# Fitting a minibinder to a HEPN domain-containing protein

How does a small protein grip a surface that is part greasy and part polar? This site on a HEPN domain-containing protein from Actinomycetes mixes helices and loops, with nonpolar groups that favor burial beside polar ones that need partners once water is displaced.

Target sequence: MKWEQGRVVVDHMIVDGELERVQASREHADRLLEQAKRHVESAEQTCASDPEGAYGMLYDAGRKALWSVLANQGLRPTRQGDHLAVYRAVTAQLDPPMGPQLRPFDRMRRQRHAAEYPQADTPELVSVDVLDDVPKIQAIVHIAEGVLDSMSVF

Starting binder, 89 residues: DEDYFDKIRDREDFLEFARSFLEFYVENGGDEELATEVWNIFLPMEDLSPQALFFKFMNYFFVQLKERFPDVTNDEMNRLFEEFLERLQ

Predicted complex (target, then binder):
Amino acid sequence: MKWEQGRVVVDHMIVDGELERVQASREHADRLLEQAKRHVESAEQTCASDPEGAYGMLYDAGRKALWSVLANQGLRPTRQGDHLAVYRAVTAQLDPPMGPQLRPFDRMRRQRHAAEYPQADTPELVSVDVLDDVPKIQAIVHIAEGVLDSMSVF
Amino acid sequence: DEDYFDKIRDREDFLEFARSFLEFYVENGGDEELATEVWNIFLPMEDLSPQALFFKFMNYFFVQLKERFPDVTNDEMNRLFEEFLERLQ
């Protein structure tokens, strides 16, 4: 039984140059997930002293978890597609029903961008902002781990 | 419960989830033919981990739902699943 949800969207992303086909690699996917788990731990450990750095690391954990799904499928984001292509491609294949669990990544992507380019009225990130988003990223890591056996080569 | 599929630890947990979800779908006005077909496809499946079965089941169900009822929206389908999870609490 092949994974059919989101095929039209992902095919269009390949044609549009946001994604490209590469050799599918479960080993690469597993390494990305392992890195994602380490990033969550590091974000928790450092958020009190460096909440902006910790938030970026937590965001990277989510990005690598989503990327692991694509790496296992033989897909890679291009420079044009970047982080949004990773989110869109995985969401197209898992929403429904996982849209609500994946959507925090997109909010965090925007919040991380705002923190990198602060304006005078940009609120500062504090440790509780990081800690509040830890379980949301952990859910994304869990979803990515759970689908690798089901979502083989695209 | 934020990690609902963590409660699916073995095949019996998966089958209980799948039956309960399909019953909830029909109870809320869903199509009995679809529910029966999905159940009959997944009931004999044994060669996958419980989490892989969960994701294949959800994917298959929603693809079939959209195919049979093209006017259903992603928001409606997400709401069905989230309302089911709330019912379990």

Every structure and binding change here is computed, not measured in the lab. Each round edits the current lead, the best design so far.

## Round 1: Q51T and E67K

Q: What do these swaps do to the predicted strength of the complex?

A: They strengthen it, and both carry forward. On binder helix 3, Thr51 rests against target Gly146, which Gln51 only grazes. Lys67 forms a salt bridge with target Glu4, whereas the like-charged Glu67 has no steady partner. Either swap could explain the gain.

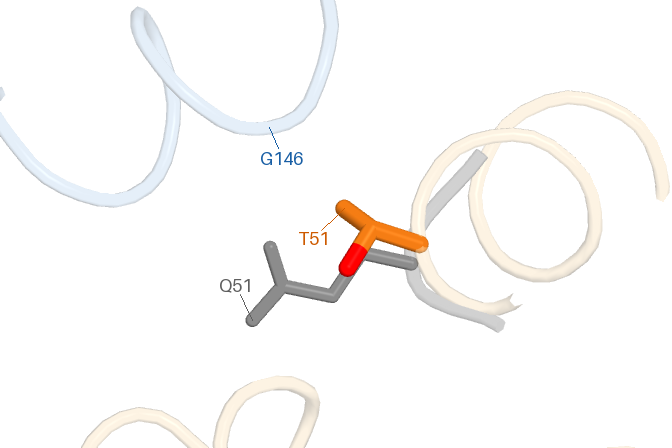
Q51T beside target Gly146, with the old side chain gray, the new one orange and the target blue. Each close-up shows one of several predicted models, with close polar atoms joined by dashes; a bond that most other predictions lack is treated as absent in the text.

## Round 2: N59S, K67E and N78K

Q: Is this variant modelled as tighter or looser than the current lead?

A: Much looser. Binder Ser59 adds a hydrogen bond to target Gln5, but Glu67 gives up the bridge to target Glu4. Binder Lys78 turns a hydrogen bond with target Asp95 into a salt bridge while leaving target Pro96, Pro97 and Pro100. The losses seem to outweigh the gains.

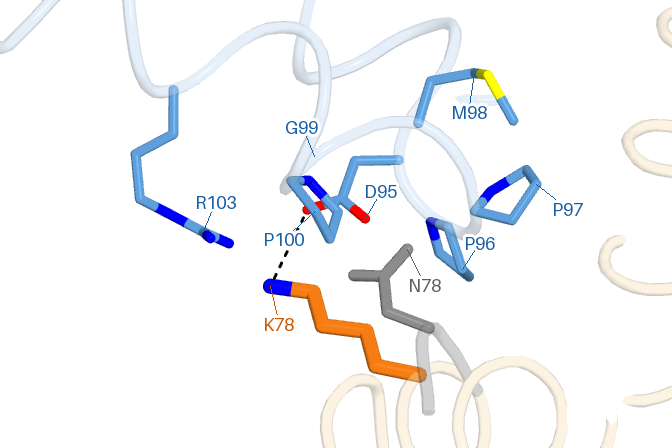
N78K near target Asp95, Pro96, Pro97 and Pro100.

## Round 3: F55Y and M58R

Q: Are these swaps bad news for predicted binding?

A: Yes, it suffers badly. In the lead, binder Phe55 sits among target Trp3, Met98, Ile143, Gly146 and Val147, and binder Met58 meets target Pro97. Polar groups may suit this patch poorly, but the variant cannot be placed reliably.

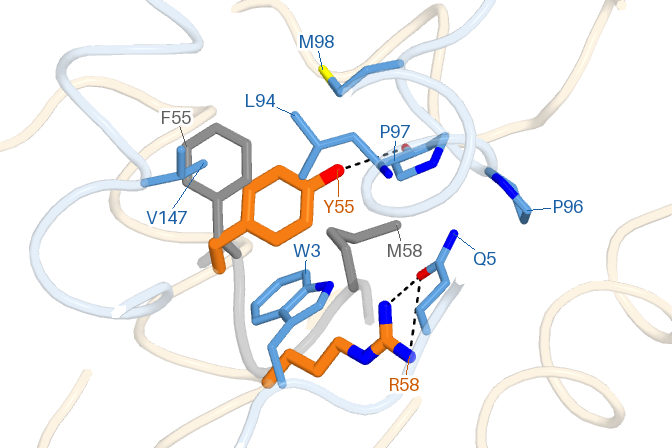
F55Y and M58R with target Trp3, Pro97, Met98 and Val147.

## Round 4: F5I, F62G and F81V

Q: Is this trio expected to enhance or reduce affinity?

A: To reduce it sharply. Binder Phe5 covers target His142 and Ile143, while binder Phe62 and Phe81 together cover target Pro96 through Met98. Removing the rings plausibly strips away packing, though the new arrangement is uncertain.

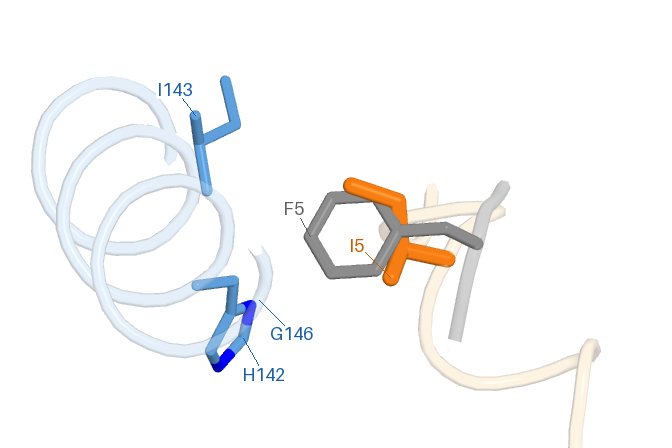
F5I laid onto the earlier pose, near target His142, Ile143 and Gly146.

## Round 5: D3L, K56N and M58A

Q: How does the modelled strength of the complex respond?

A: It rises greatly, and all three swaps join the lead. Binder Asp3 only brushes target His142, whereas Leu3 lies against Ala139, His142 and Ile143, a target patch that likely prefers hydrocarbon to charge. Binder Asn56 hydrogen-bonds to target Ser150, replacing lysine's packing there and its bond to the target Met1 backbone. Binder Ala58 still meets target Pro97.

Elsewhere, binder Asp6 and Asn59 gain hydrogen bonds to target His142 and the Gln5 backbone, respectively, while some contacts lapse, including binder Phe55 with target Ile143. No single swap can take the credit.

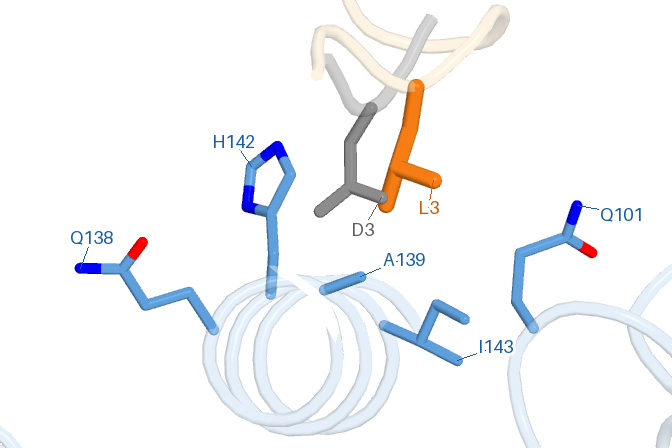
D3L with target Ala139, His142 and Ile143.

## Round 6: R9K, I41V and F69H

Q: Is the predicted grip tighter or looser than the current lead's?

A: Neither, so the lead stays. Binder positions 9 and 69 have no steady target contact before or after, and Val41 loses only a glancing touch on target Met1.

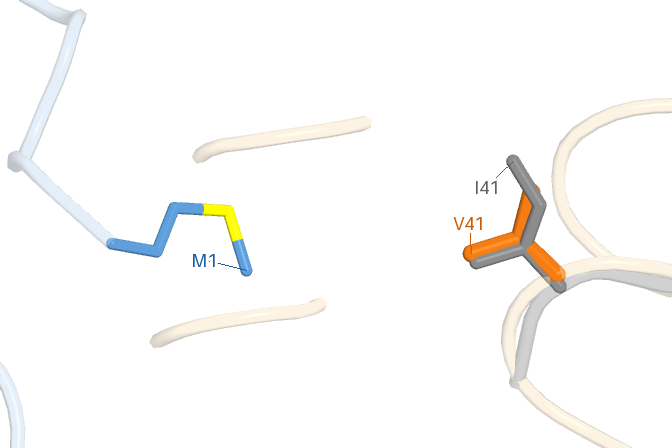
I41V near target Met1.

## Round 7: R9K, F69H and R79E

Q: Does this set spell trouble for computed binding?

A: No, it is neutral news. None of these binder positions engages the target in either form, which probably explains why even a charge reversal is tolerated.

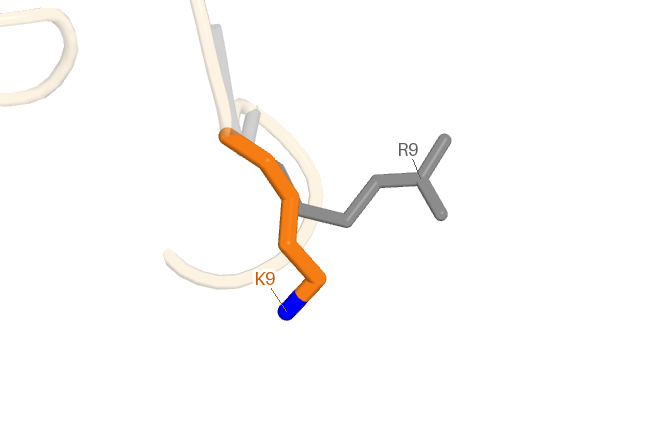
R9K, with no target residue close enough to draw.

## Round 8: F55Y and F81Y

Q: Should these swaps be expected to raise or lower affinity?

A: To lower it. Binder Tyr55 keeps target Trp3, Met98, Gly146 and Val147, and binder Tyr81 touches target Met98 as well as Pro97. The contacts do not explain the drop, though burying a hydroxyl can be costly.

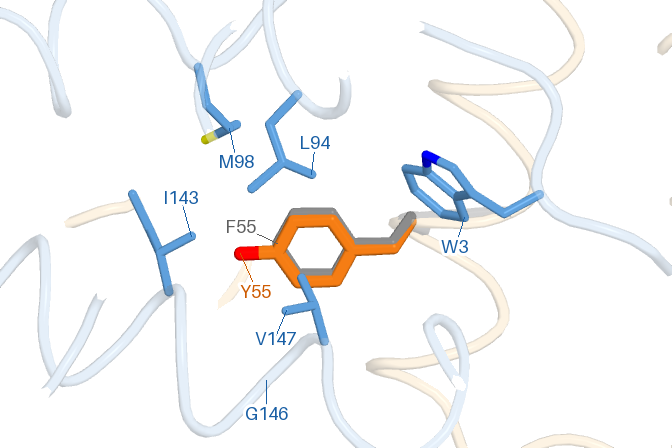
F55Y among target Trp3, Met98, Gly146 and Val147.

## Round 9: E32K and D71E

Q: What happens to the predicted strength of the complex?

A: Nothing notable. Neither binder position makes lasting contact with the target, before or after.

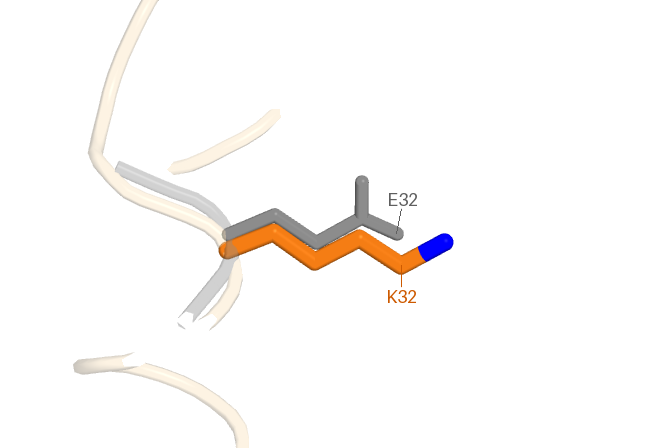
E32K, with no target residue within drawing range.

## Round 10: F55L and V63A

Q: Does this variant model as a tighter or a looser binder?

A: Far looser. Binder Leu55 loses target Trp3, and Ala63 only skims target Glu4 and Gln5, where valine packs. The smaller side chains probably underfill the interface, despite new contacts from binder Tyr4, Phe5 and Asn59.

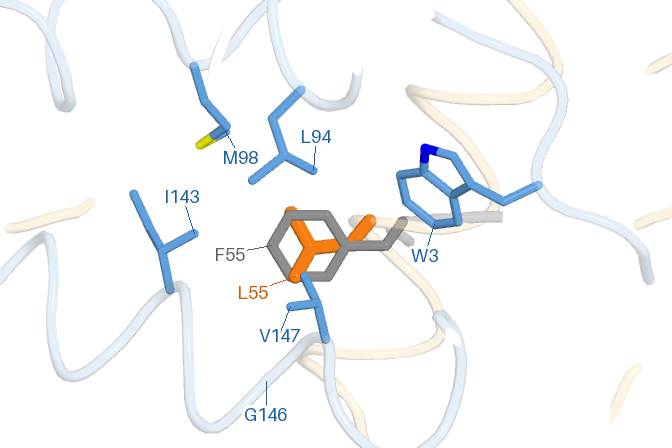
F55L among target Trp3, Met98, Gly146 and Val147.

## Round 11: F55R, N74T and F81K

Q: Is this bad news for modelled binding?

A: Yes, very. Charges replace the binder rings that face target Trp3, Met98 and Pro97, a likely mismatch with nonpolar surface. Binder Asn74 hardly reaches target Asp95 and Pro96 to begin with. The variant's own contacts are too uncertain to read.

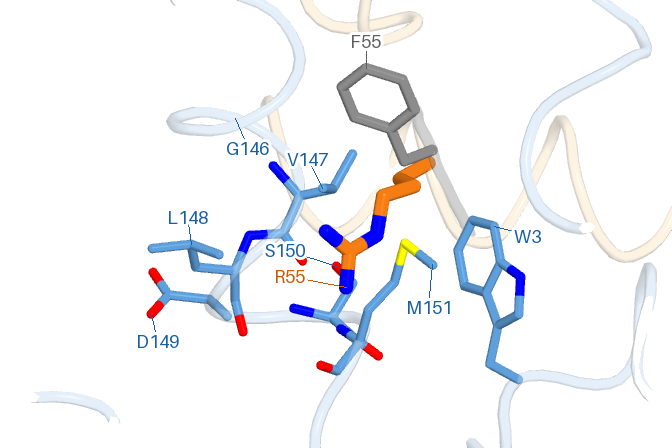
F55R laid onto the earlier pose, near target Trp3, Gly146, Val147 and Ser150.

## Round 12: F5L, A52R and N59I

Q: Is the expected effect affinity-enhancing or affinity-reducing?

A: Strongly reducing. No dependable arrangement emerges, so the cause is open. Binder Ile59 lacks the amide that can bond to target Gln5, Leu5 lacks the ring covering target His142 and Ile143, and Arg52 adds bulk near target Ser150.

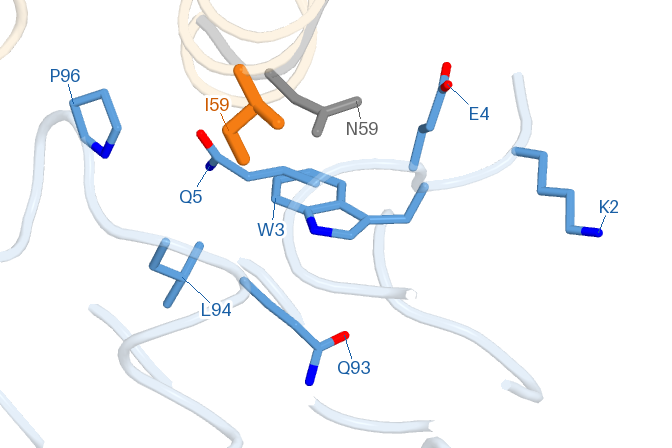
N59I laid onto the earlier pose, near target Trp3, Glu4 and Gln5.

## Round 13: D1Q and F81Y

Q: What does this pair do to the computed strength of the complex?

A: Very little. Binder Gln1 settles against target Pro135, which aspartate only grazes, and Tyr81 keeps target Pro97. Tolerance of Tyr81 suggests that F55Y is the liability in round 8.

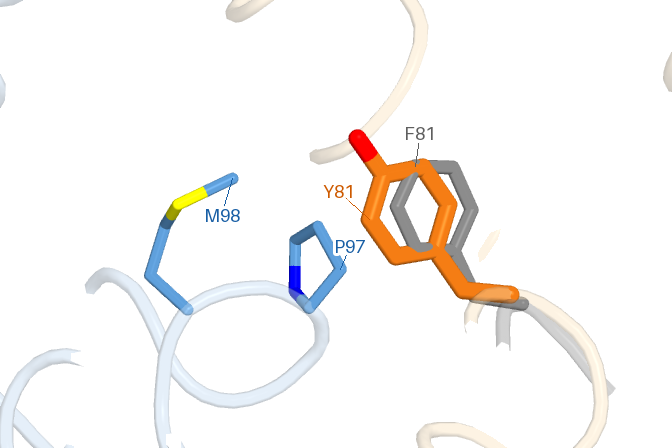
F81Y with target Pro97 and Met98.

## Round 14: W39L and F81Y

Q: Against the current lead, is binding predicted to tighten or loosen?

A: Neither; it roughly matches. Binder position 39 has no steady target partner either way, and Tyr81 again preserves the ring's contact with target Pro97.

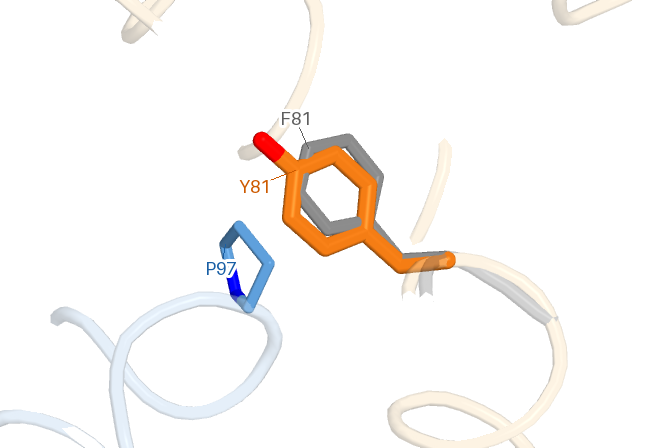
F81Y beside target Pro97.

## Round 15: D1Q and R79E

Q: Do these swaps hurt predicted binding?

A: No, they are about neutral. Binder position 79 remains unengaged, and this time Gln1 makes no steady contact, so its touch on target Pro135 looks incidental.

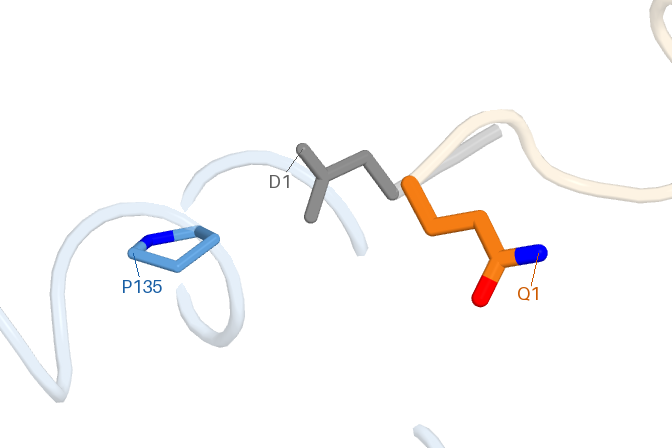
D1Q near target Pro135.

## Round 16: L3Y, A52I and F54L

Q: Is affinity expected to rise or fall?

A: To fall steeply. Binder Tyr3 keeps leucine's partners, and position 52 shifts from skimming target Ser150 to leaning on target Asp149. However, binder Leu54 loses target Met98, and binder Phe5 leaves target His142 and Ile143 for that methionine. This disturbed packing may be the cost.

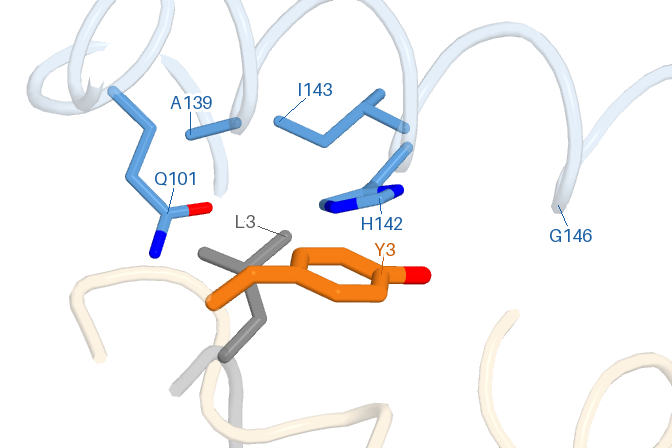
L3Y with target Ala139, His142 and Ile143.

## Round 17: D6N, F55M and N59Y

Q: How do these swaps affect the modelled strength of the complex?

A: They weaken it greatly. Binder Asn6 keeps the hydrogen bond to target His142 but not the packing, and Met55 trades target Trp3 for Ile143. Binder Tyr59 adds contacts along the target's N-terminus, yet binder Leu3 loses target His142 and Ile143, and binder Phe42 loses target Met1. The additions apparently cannot compensate.

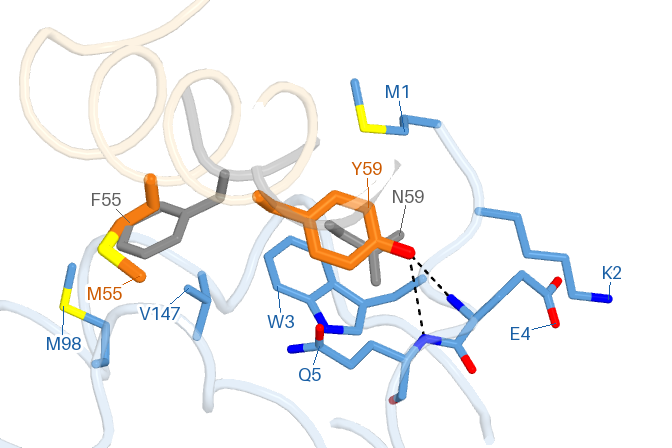
F55M and N59Y with target Met1, Trp3, Gln5, Met98 and Val147.

## Round 18: F55M and Y60L

Q: Is this a tighter or a looser binder in the predictions?

A: Much looser. Binder Met55 picks up target Leu94 but loses Trp3 and Gly146, while binder positions 60 and 42 both let go of target Met1. A poorer hold on the target's N-terminus is a plausible cause.

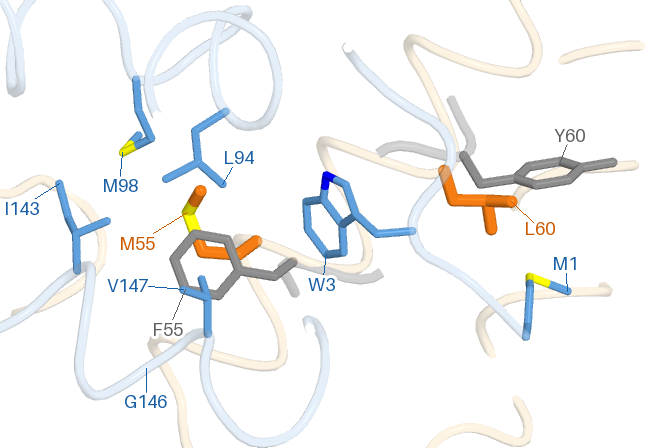
F55M and Y60L with target Met1, Trp3, Leu94 and Met98.

## What this target wants

The best design comes from round 5. It carries D3L, Q51T, K56N, M58A and E67K, has a confidently modelled interface, and is predicted to bind far better than the start.

Final sequence: DELYFDKIRDREDFLEFARSFLEFYVENGGDEELATEVWNIFLPMEDLSPTALFFNFANYFFVQLKKRFPDVTNDEMNRLFEEFLERLQ

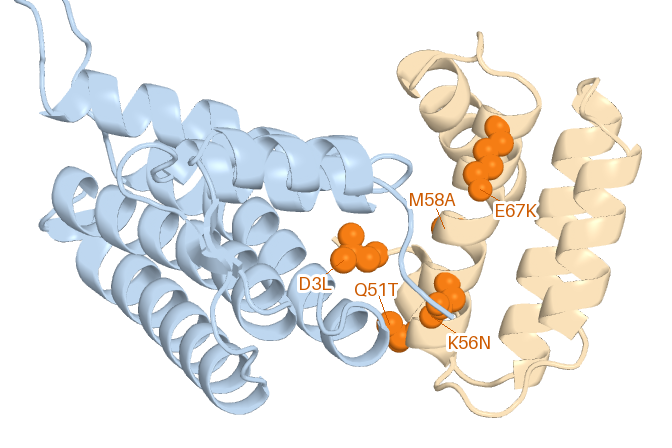
The whole complex, with the target pale blue, the binder pale orange and the changed side chains as orange spheres.

The predictions favor a nonpolar center, with binder Phe55 against target Trp3, Met98, Gly146 and Val147. Around it, binder Phe54 meets target Met98, Phe62 and Phe81 meet target Pro97, Phe42 and Tyr60 meet target Met1, and Leu3 and Phe5 meet target His142 and Ile143. The binder tolerates tyrosine at 81, and alanine suffices at 58.

The favored polar pairings join binder Asp6, Asn56, Asn59, Lys67 and Asn78 to target His142, Ser150, Gln5, Glu4 and Asp95, respectively.

The predictions disfavor shrinking the interface's aromatic side chains or putting charge in its center, and every variant that replaces binder Phe55 fares worse, though always alongside other swaps. Changes at positions without steady target contact offer little.